# Designing an antibody Fv against an Activator of Hsp90 ATPase-like protein

The surface covered by this Fv combined helices rich in aromatic and acidic side chains with neighboring strands and loops. It belonged to an Activator of Hsp90 ATPase-like protein from Bacteroidota.

Target: MKTLHFEIKINAPTSKVYQTMLDKNTFEEWTAEFSPTSRYKGSWDKGSKILFLSDDADGKACGMVSRINENRANEFVSIEHTGILEDGEEIIVGEKVDAFAGALEEYTFISENGTTILKIRMDSAPEWEDYFKESWPRALSKLKEITE

Starting design: VH: QVQLVQSGGEVKKPGASVKVSCKASGYTFTDDDISWVRQAPGQGLEWMGWIDPGKGETNYEQKFQGRVTMTTDTSTGTAYMELRSLTSDDTAVYYCARSRYLKFYPKVKTPLDVWGQGTTVTVSS VL: DIQLTQSPDSLAVSLGERATINCKSSQSLYKEAYNLDMLAWYQQKPGQPPKLLIYWARFRFSGVPDRFSGSGSGTDFTLTISSLQAEDVAVYYCQQDASKHYTFGGGTKVDIK

All structures and outcomes were computed by comparing predicted interfaces, not measured. Numbering is sequential along each chain. Binder residues are marked VH or VL, and unmarked residues are the target's. Each mutant was built on and compared with the reference, the best design so far. Substitutions came in pairs, so individual contributions remained uncertain.

## 1. VL F59N/R60N

VL Phe59 lay against helical Asp130, Tyr131 and Glu134, while the VL Arg60 backbone hydrogen-bonded to Asp130. The modelled interaction got weaker. The backbone bond survived, but VL Asn59 missed Glu134, suggesting that a small amide covered the helix less well.

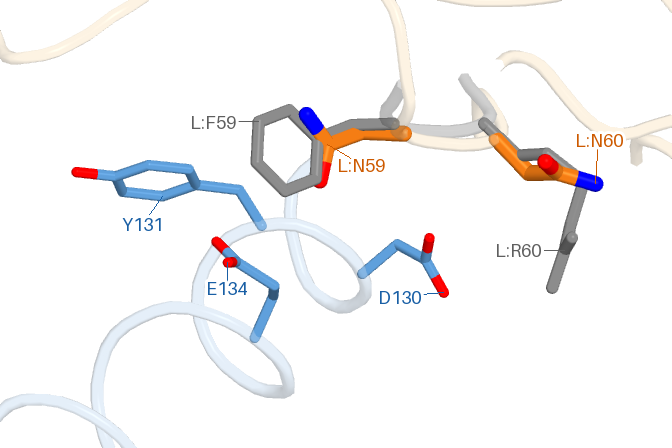
VL F59N/R60N near Asp130, Tyr131 and Glu134, with old side chains gray, new ones orange and target residues blue. Throughout, dashed lines are the polar contacts of just the one model drawn; some don't hold up in repeat predictions, and the text doesn't count them.

## 2. VL F59S/F61Y

VL Phe59 and VL Phe61, both in CDR-L2, rested on that helix, the latter at Glu127. Predicted affinity was lower. VL Ser59 only grazed Asp130 and Tyr131, and VL Tyr61 found no stable partner, so lost packing was the likely cause.

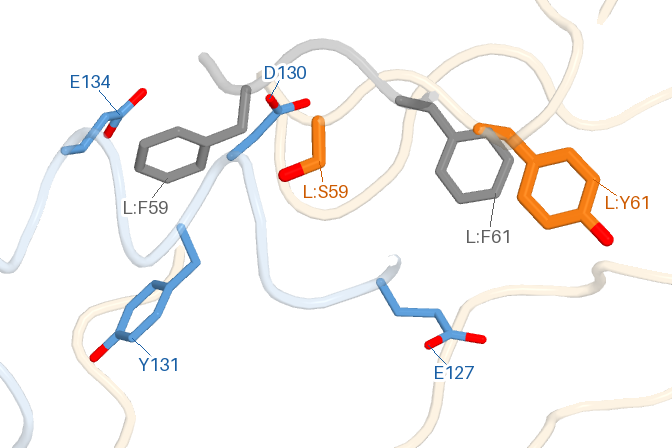
VL F59S/F61Y beside Glu127, Asp130, Tyr131 and Glu134.

## 3. VH Y105H, VL Y55F

VH Tyr105 in CDR-H3 touched Phe34 and hydrogen-bonded to Ser38. Framework VL Tyr55 contacted Trp128 and Tyr131, bonding to the latter's backbone. A large predicted loss followed. VH His105 made only marginal contacts, while VL Phe55 kept its packing but lacked the hydroxyl. Either missing hydrogen bond could have mattered.

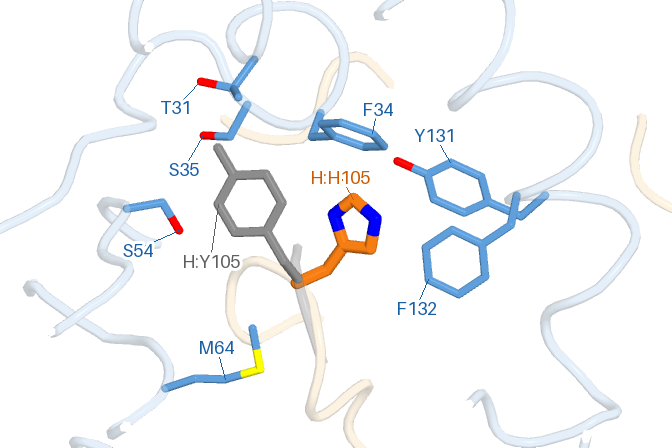
VH Y105H near Phe34, Ser35, Ser54 and Phe132.

## 4. VH T110L, VL A33N

VH Thr110 leaned on Trp128, and the backbone of VL Ala33 in CDR-L1 bonded to Ser35. The pair was predicted to diminish binding greatly. Both contacts faded and the Fv shifted, perhaps because the larger side chains fitted poorly.

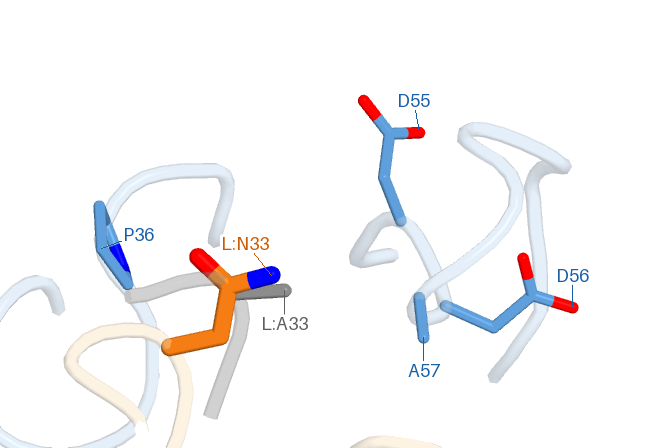
VL A33N beside Pro36, Asp55, Asp56 and Ala57.

## 5. VL F59P/F61V

The rings of VL Phe59 and VL Phe61 covered the helix from Glu127 to Glu134. The modelled interaction got much weaker. No reliable pose emerged, leaving no contacts to interpret, although proline may have distorted the loop.

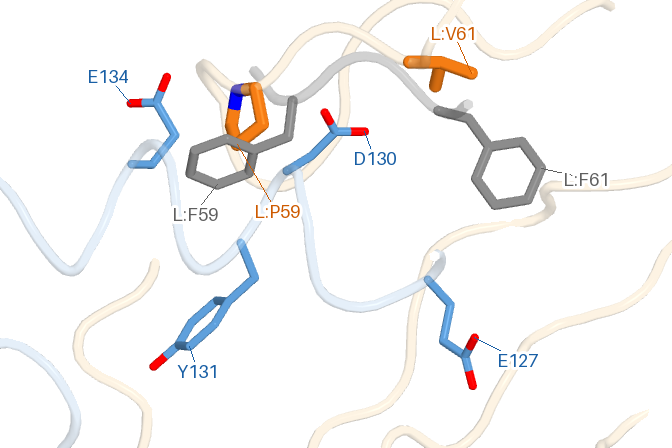
VL F59P/F61V with Glu127, Asp130, Tyr131 and Glu134.

## 6. VH D31N, VL Y34R

VH Asp31 touched Lys96. VL Tyr34 lay on Asp56 and Ala57, bonding to the Ala57 backbone. Predicted affinity was far lower. Both replacements merely brushed the target, and the arginine formed no salt bridge with Asp56, suggesting that this loop suited a ring better than a charge.

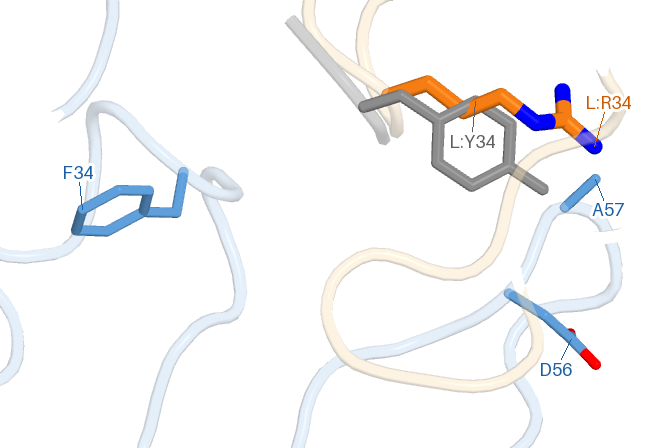
VL Y34R near Phe34, Asp56 and Ala57.

## 7. VH K55N, VL F59I

VH Lys55 in CDR-H2 formed a salt bridge with Asp87, and VL Phe59 covered Asp130, Tyr131 and Glu134. The predicted loss was large. Neutral VH Asn55 lost the bridge, VL Ile59 missed Tyr131, and the pose moved. Hydrophobicity alone may not have replaced the ring.

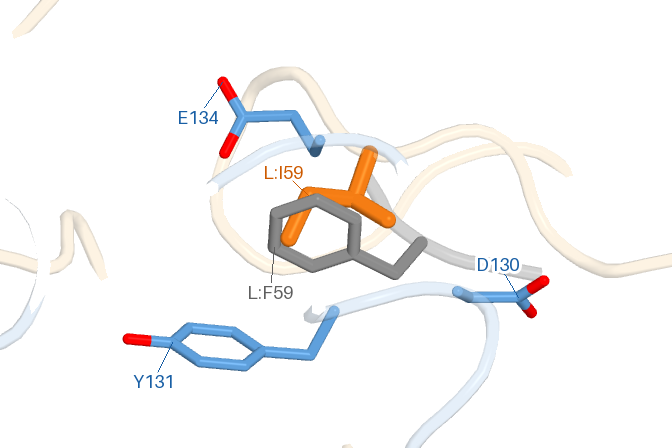
VL F59I against Asp130, Tyr131 and Glu134.

## 8. VH T28L, VL R60Y

VH Thr28 in CDR-H1 touched Glu95 and bonded to its backbone, while VL Arg60 held Asp130 through its own backbone. These substitutions were predicted to diminish binding. VL Tyr60 kept its bond and added packing. VH Leu28 contacted Glu95 and Lys96 but had no hydroxyl for bonding, a possible cost.

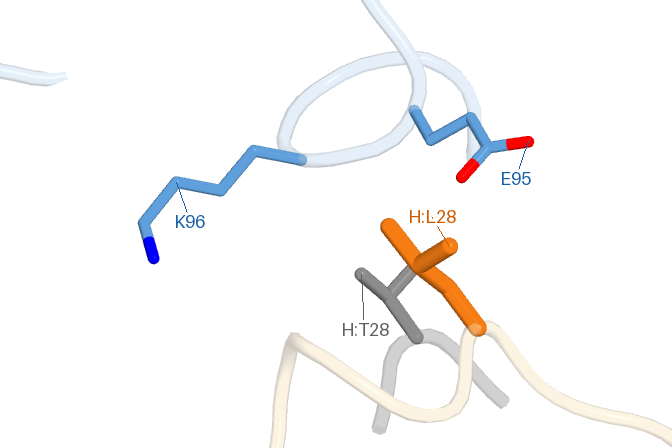
VH T28L beside Glu95 and Lys96.

## 9. VH K103Y/Y105R

In CDR-H3, VH Lys103 rested on Phe100, and VH Tyr105 on Phe34 and Ser38. The modelled interaction got stronger, and this mutant became the reference.

VH Tyr103 settled on Ile84. VH Arg105 packed against Phe34 and Phe52, formed a salt bridge with Glu105, and hydrogen-bonded to Tyr107 and, through its backbone, Ser54. Between them, VH Phe104 moved onto Phe34, Phe132 and Trp136. Arginine's reach and charge probably suited the strands, and the repacked ring may have helped too.

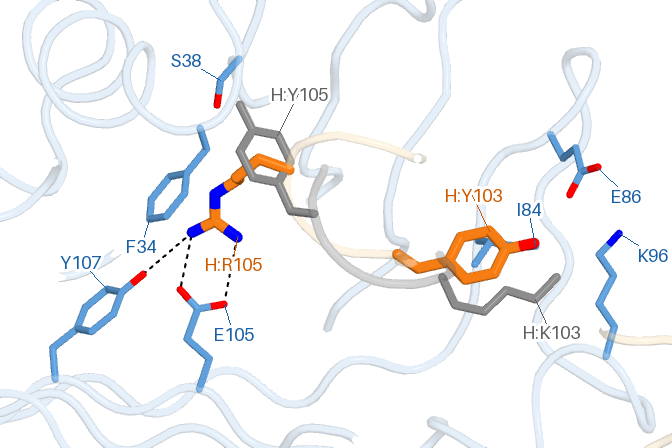
VH K103Y/Y105R among Phe34, Ile84, Glu105 and Tyr107.

## 10. VH R105H, VL Y55L

VH Arg105 reached Glu105 and Tyr107. VL Tyr55 lay on Trp128 and Tyr131, bonding to the Glu127 and Tyr131 backbones. Predicted affinity fell sharply. VH His105 scarcely met the target and VL Leu55 held no lasting contact, probably because both were too short.

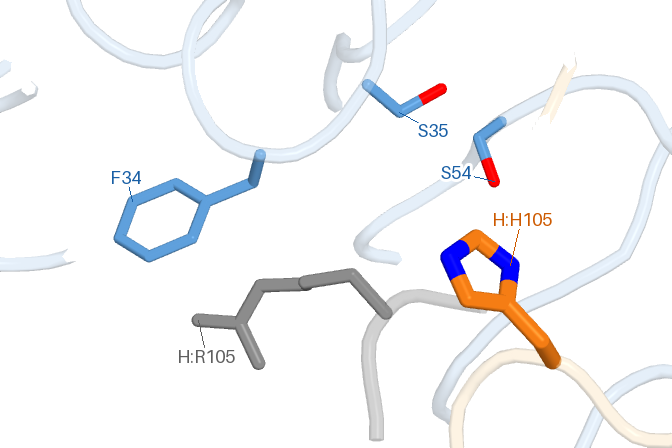
VH R105H near Phe34, Ser35 and Ser54, with the old binder overlaid on the new pose.

## 11. VH F104R, VL R58Y

VH Phe104 sat among Phe34, Met122, Phe132 and Trp136, and VL Arg58 paired with Glu134. The result was a large predicted loss. VH Arg104 retained only Phe132 from that group, and VL Tyr58 lost the salt bridge. A charge probably suited the hydrophobic cluster poorly.

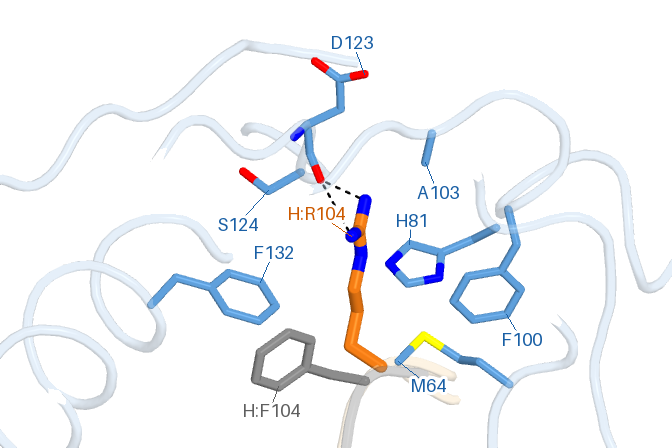
VH F104R near Met64, Phe100 and Phe132.

## 12. VH Y103R, VL Y34L

VH Tyr103 contacted Ile84, while VL Tyr34 held Asp56 and Ala57. The modelled interaction became far weaker. VH Arg103 kept Ile84 and gained a salt bridge with Glu86, but approached positive Lys96. VL Leu34 let go of both partners. Repulsion and the lost tyrosine contacts may have outweighed the bridge.

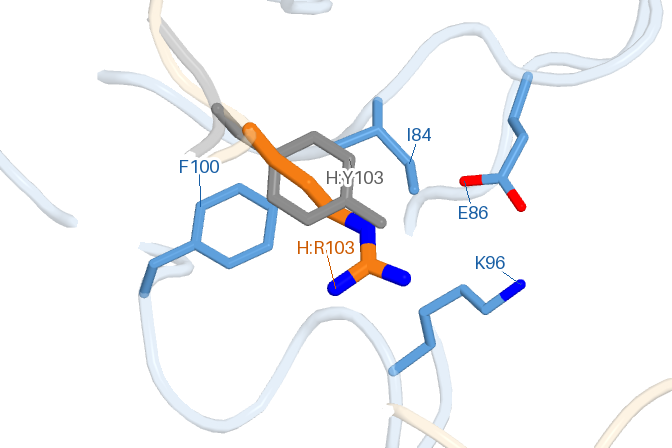
VH Y103R among Ile84, Glu86, Lys96 and Phe100.

## 13. VH T110Y, VL Y55V

VH Thr110 and VL Tyr55 both touched Trp128, with VL Tyr55 also bonding to the helix backbone. Predicted affinity was lower. The pose shifted, VH Tyr110 met Glu127 instead, and VL Val55 disengaged. Losing their hold on Trp128 was a plausible cause.

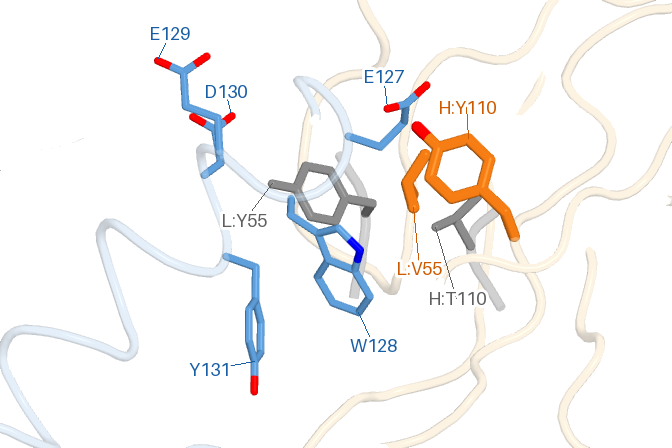
VH T110Y and VL Y55V beside Glu127, Trp128 and Tyr131.

## 14. VH P106K/T110S

VH Pro106 rested on Phe34, and VH Thr110 on Trp128. The pair was predicted to boost binding and was carried into the new reference.

VH Lys106 kept the packing and added hydrogen bonds to Tyr131 and the Phe34 backbone, while VH Ser110 stayed on Trp128. VH Arg105 gained a backbone-to-backbone bond with Ser54. The new bonds, or a loop freed from proline's constraint, might have explained the gain.

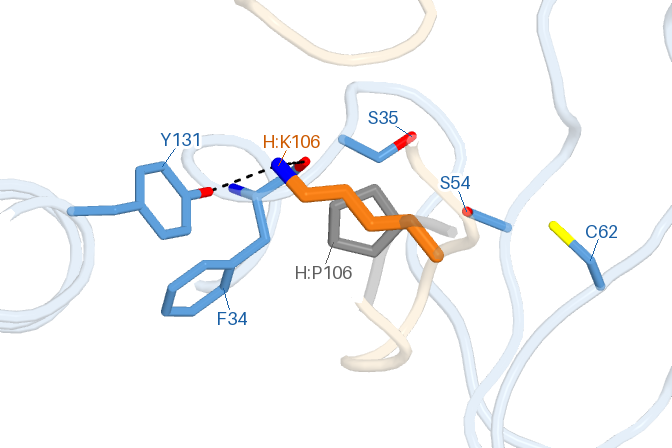
VH P106K near Phe34, Ser54 and Tyr131.

## 15. VH L102A, VL Y34L

VH Leu102 spanned Trp128, Tyr131 and Phe132, and VL Tyr34 gripped Asp56 and Ala57. A predicted loss resulted. VH Ala102 reached only Trp128, and VL Leu34 again lost both partners, so reduced packing was the likely reason.

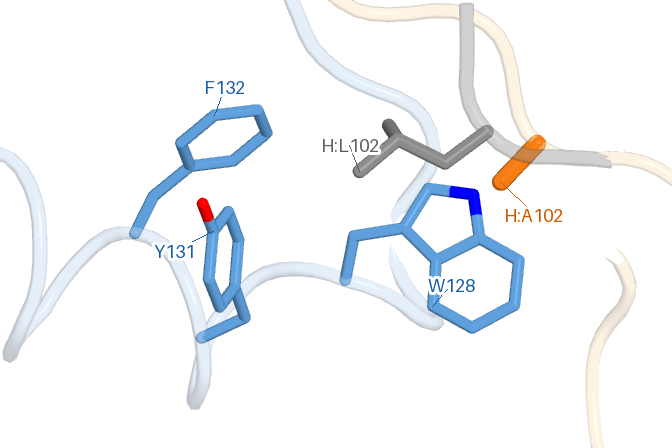
VH L102A against Trp128, Tyr131 and Phe132.

## 16. VH K106L, VL R58K

VH Lys106 bonded to Phe34 and Tyr131. VL Arg58 paired with Glu134 but lay near positive Arg138. Predicted affinity was essentially unchanged, and the reference stayed. VH Leu106 lost the bonds, while VL Lys58 kept the salt bridge without crowding Arg138. Either the effects cancelled or those bonds contributed little.

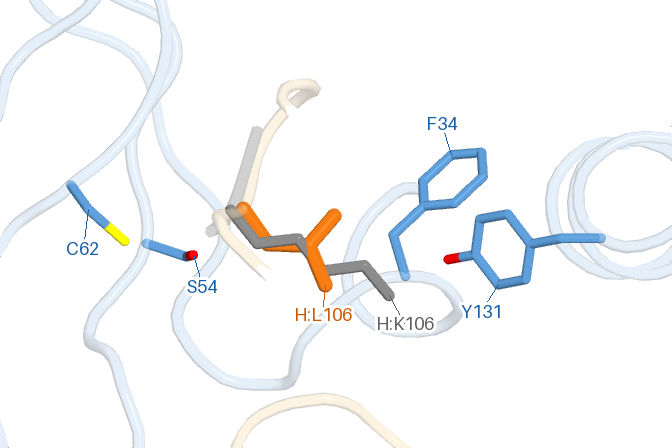
VH K106L near Phe34, Ser54, Cys62 and Tyr131.

## 17. VH R100E, VL R58A

VH Arg100 and VL Arg58 formed salt bridges with Glu127 and Glu134, respectively. The modelled interaction got weaker. Both bridges vanished, and VH Glu100, though still on Trp128, put negative charge beside Glu127. The acidic helix apparently preferred positive partners.

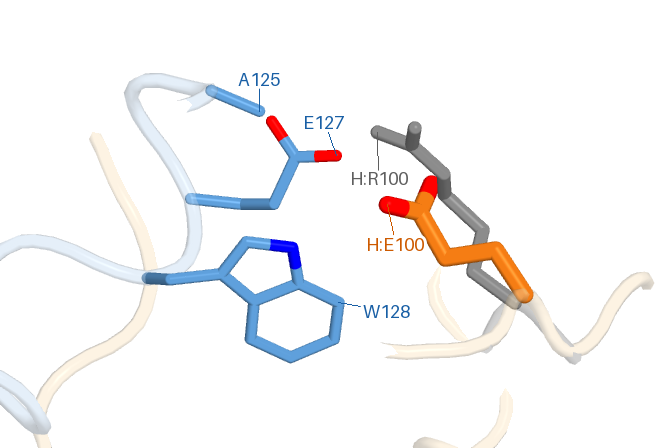
VH R100E beside Ala125, Glu127 and Trp128.

## What the predictions favored

Mutant 14 was the best design, carrying VH K103Y/Y105R/P106K/T110S. Its interface was modelled confidently, and its predicted affinity was far higher than the starting design's.

Final design: VH: QVQLVQSGGEVKKPGASVKVSCKASGYTFTDDDISWVRQAPGQGLEWMGWIDPGKGETNYEQKFQGRVTMTTDTSTGTAYMELRSLTSDDTAVYYCARSRYLYFRKKVKSPLDVWGQGTTVTVSS VL: DIQLTQSPDSLAVSLGERATINCKSSQSLYKEAYNLDMLAWYQQKPGQPPKLLIYWARFRFSGVPDRFSGSGSGTDFTLTISSLQAEDVAVYYCQQDASKHYTFGGGTKVDIK

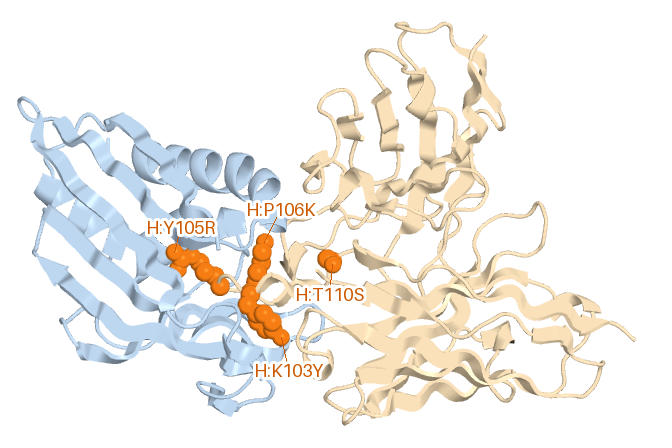
The final complex, with the target pale blue, the binder pale orange and changed side chains as orange spheres.

Within CDR-H3, the predictions favored hydrophobic side chains at VH Leu102 and VH Phe104 for the target's aromatic cluster, a ring at VH Tyr103 over Ile84, and the long, positive VH Arg105 reaching Glu105. Small residues suited VH 110, while VH 106 appeared to tolerate lysine or leucine.

Around this center, they favored VL Tyr34 and VL Tyr55, which combined packing with hydrogen bonds to the target's backbone, and VL Phe59 along the helix. Positive charges at VH 55, VH 100 and VL 58 matched Glu86/Asp87, Glu127 and Glu134, respectively.

With the caveat that every substitution had a partner, the predictions argued against removing these rings or salt bridges, enlarging VH 110 or VL 33, placing histidine at VH 105, and putting charge into the hydrophobic cluster or beside a like charge.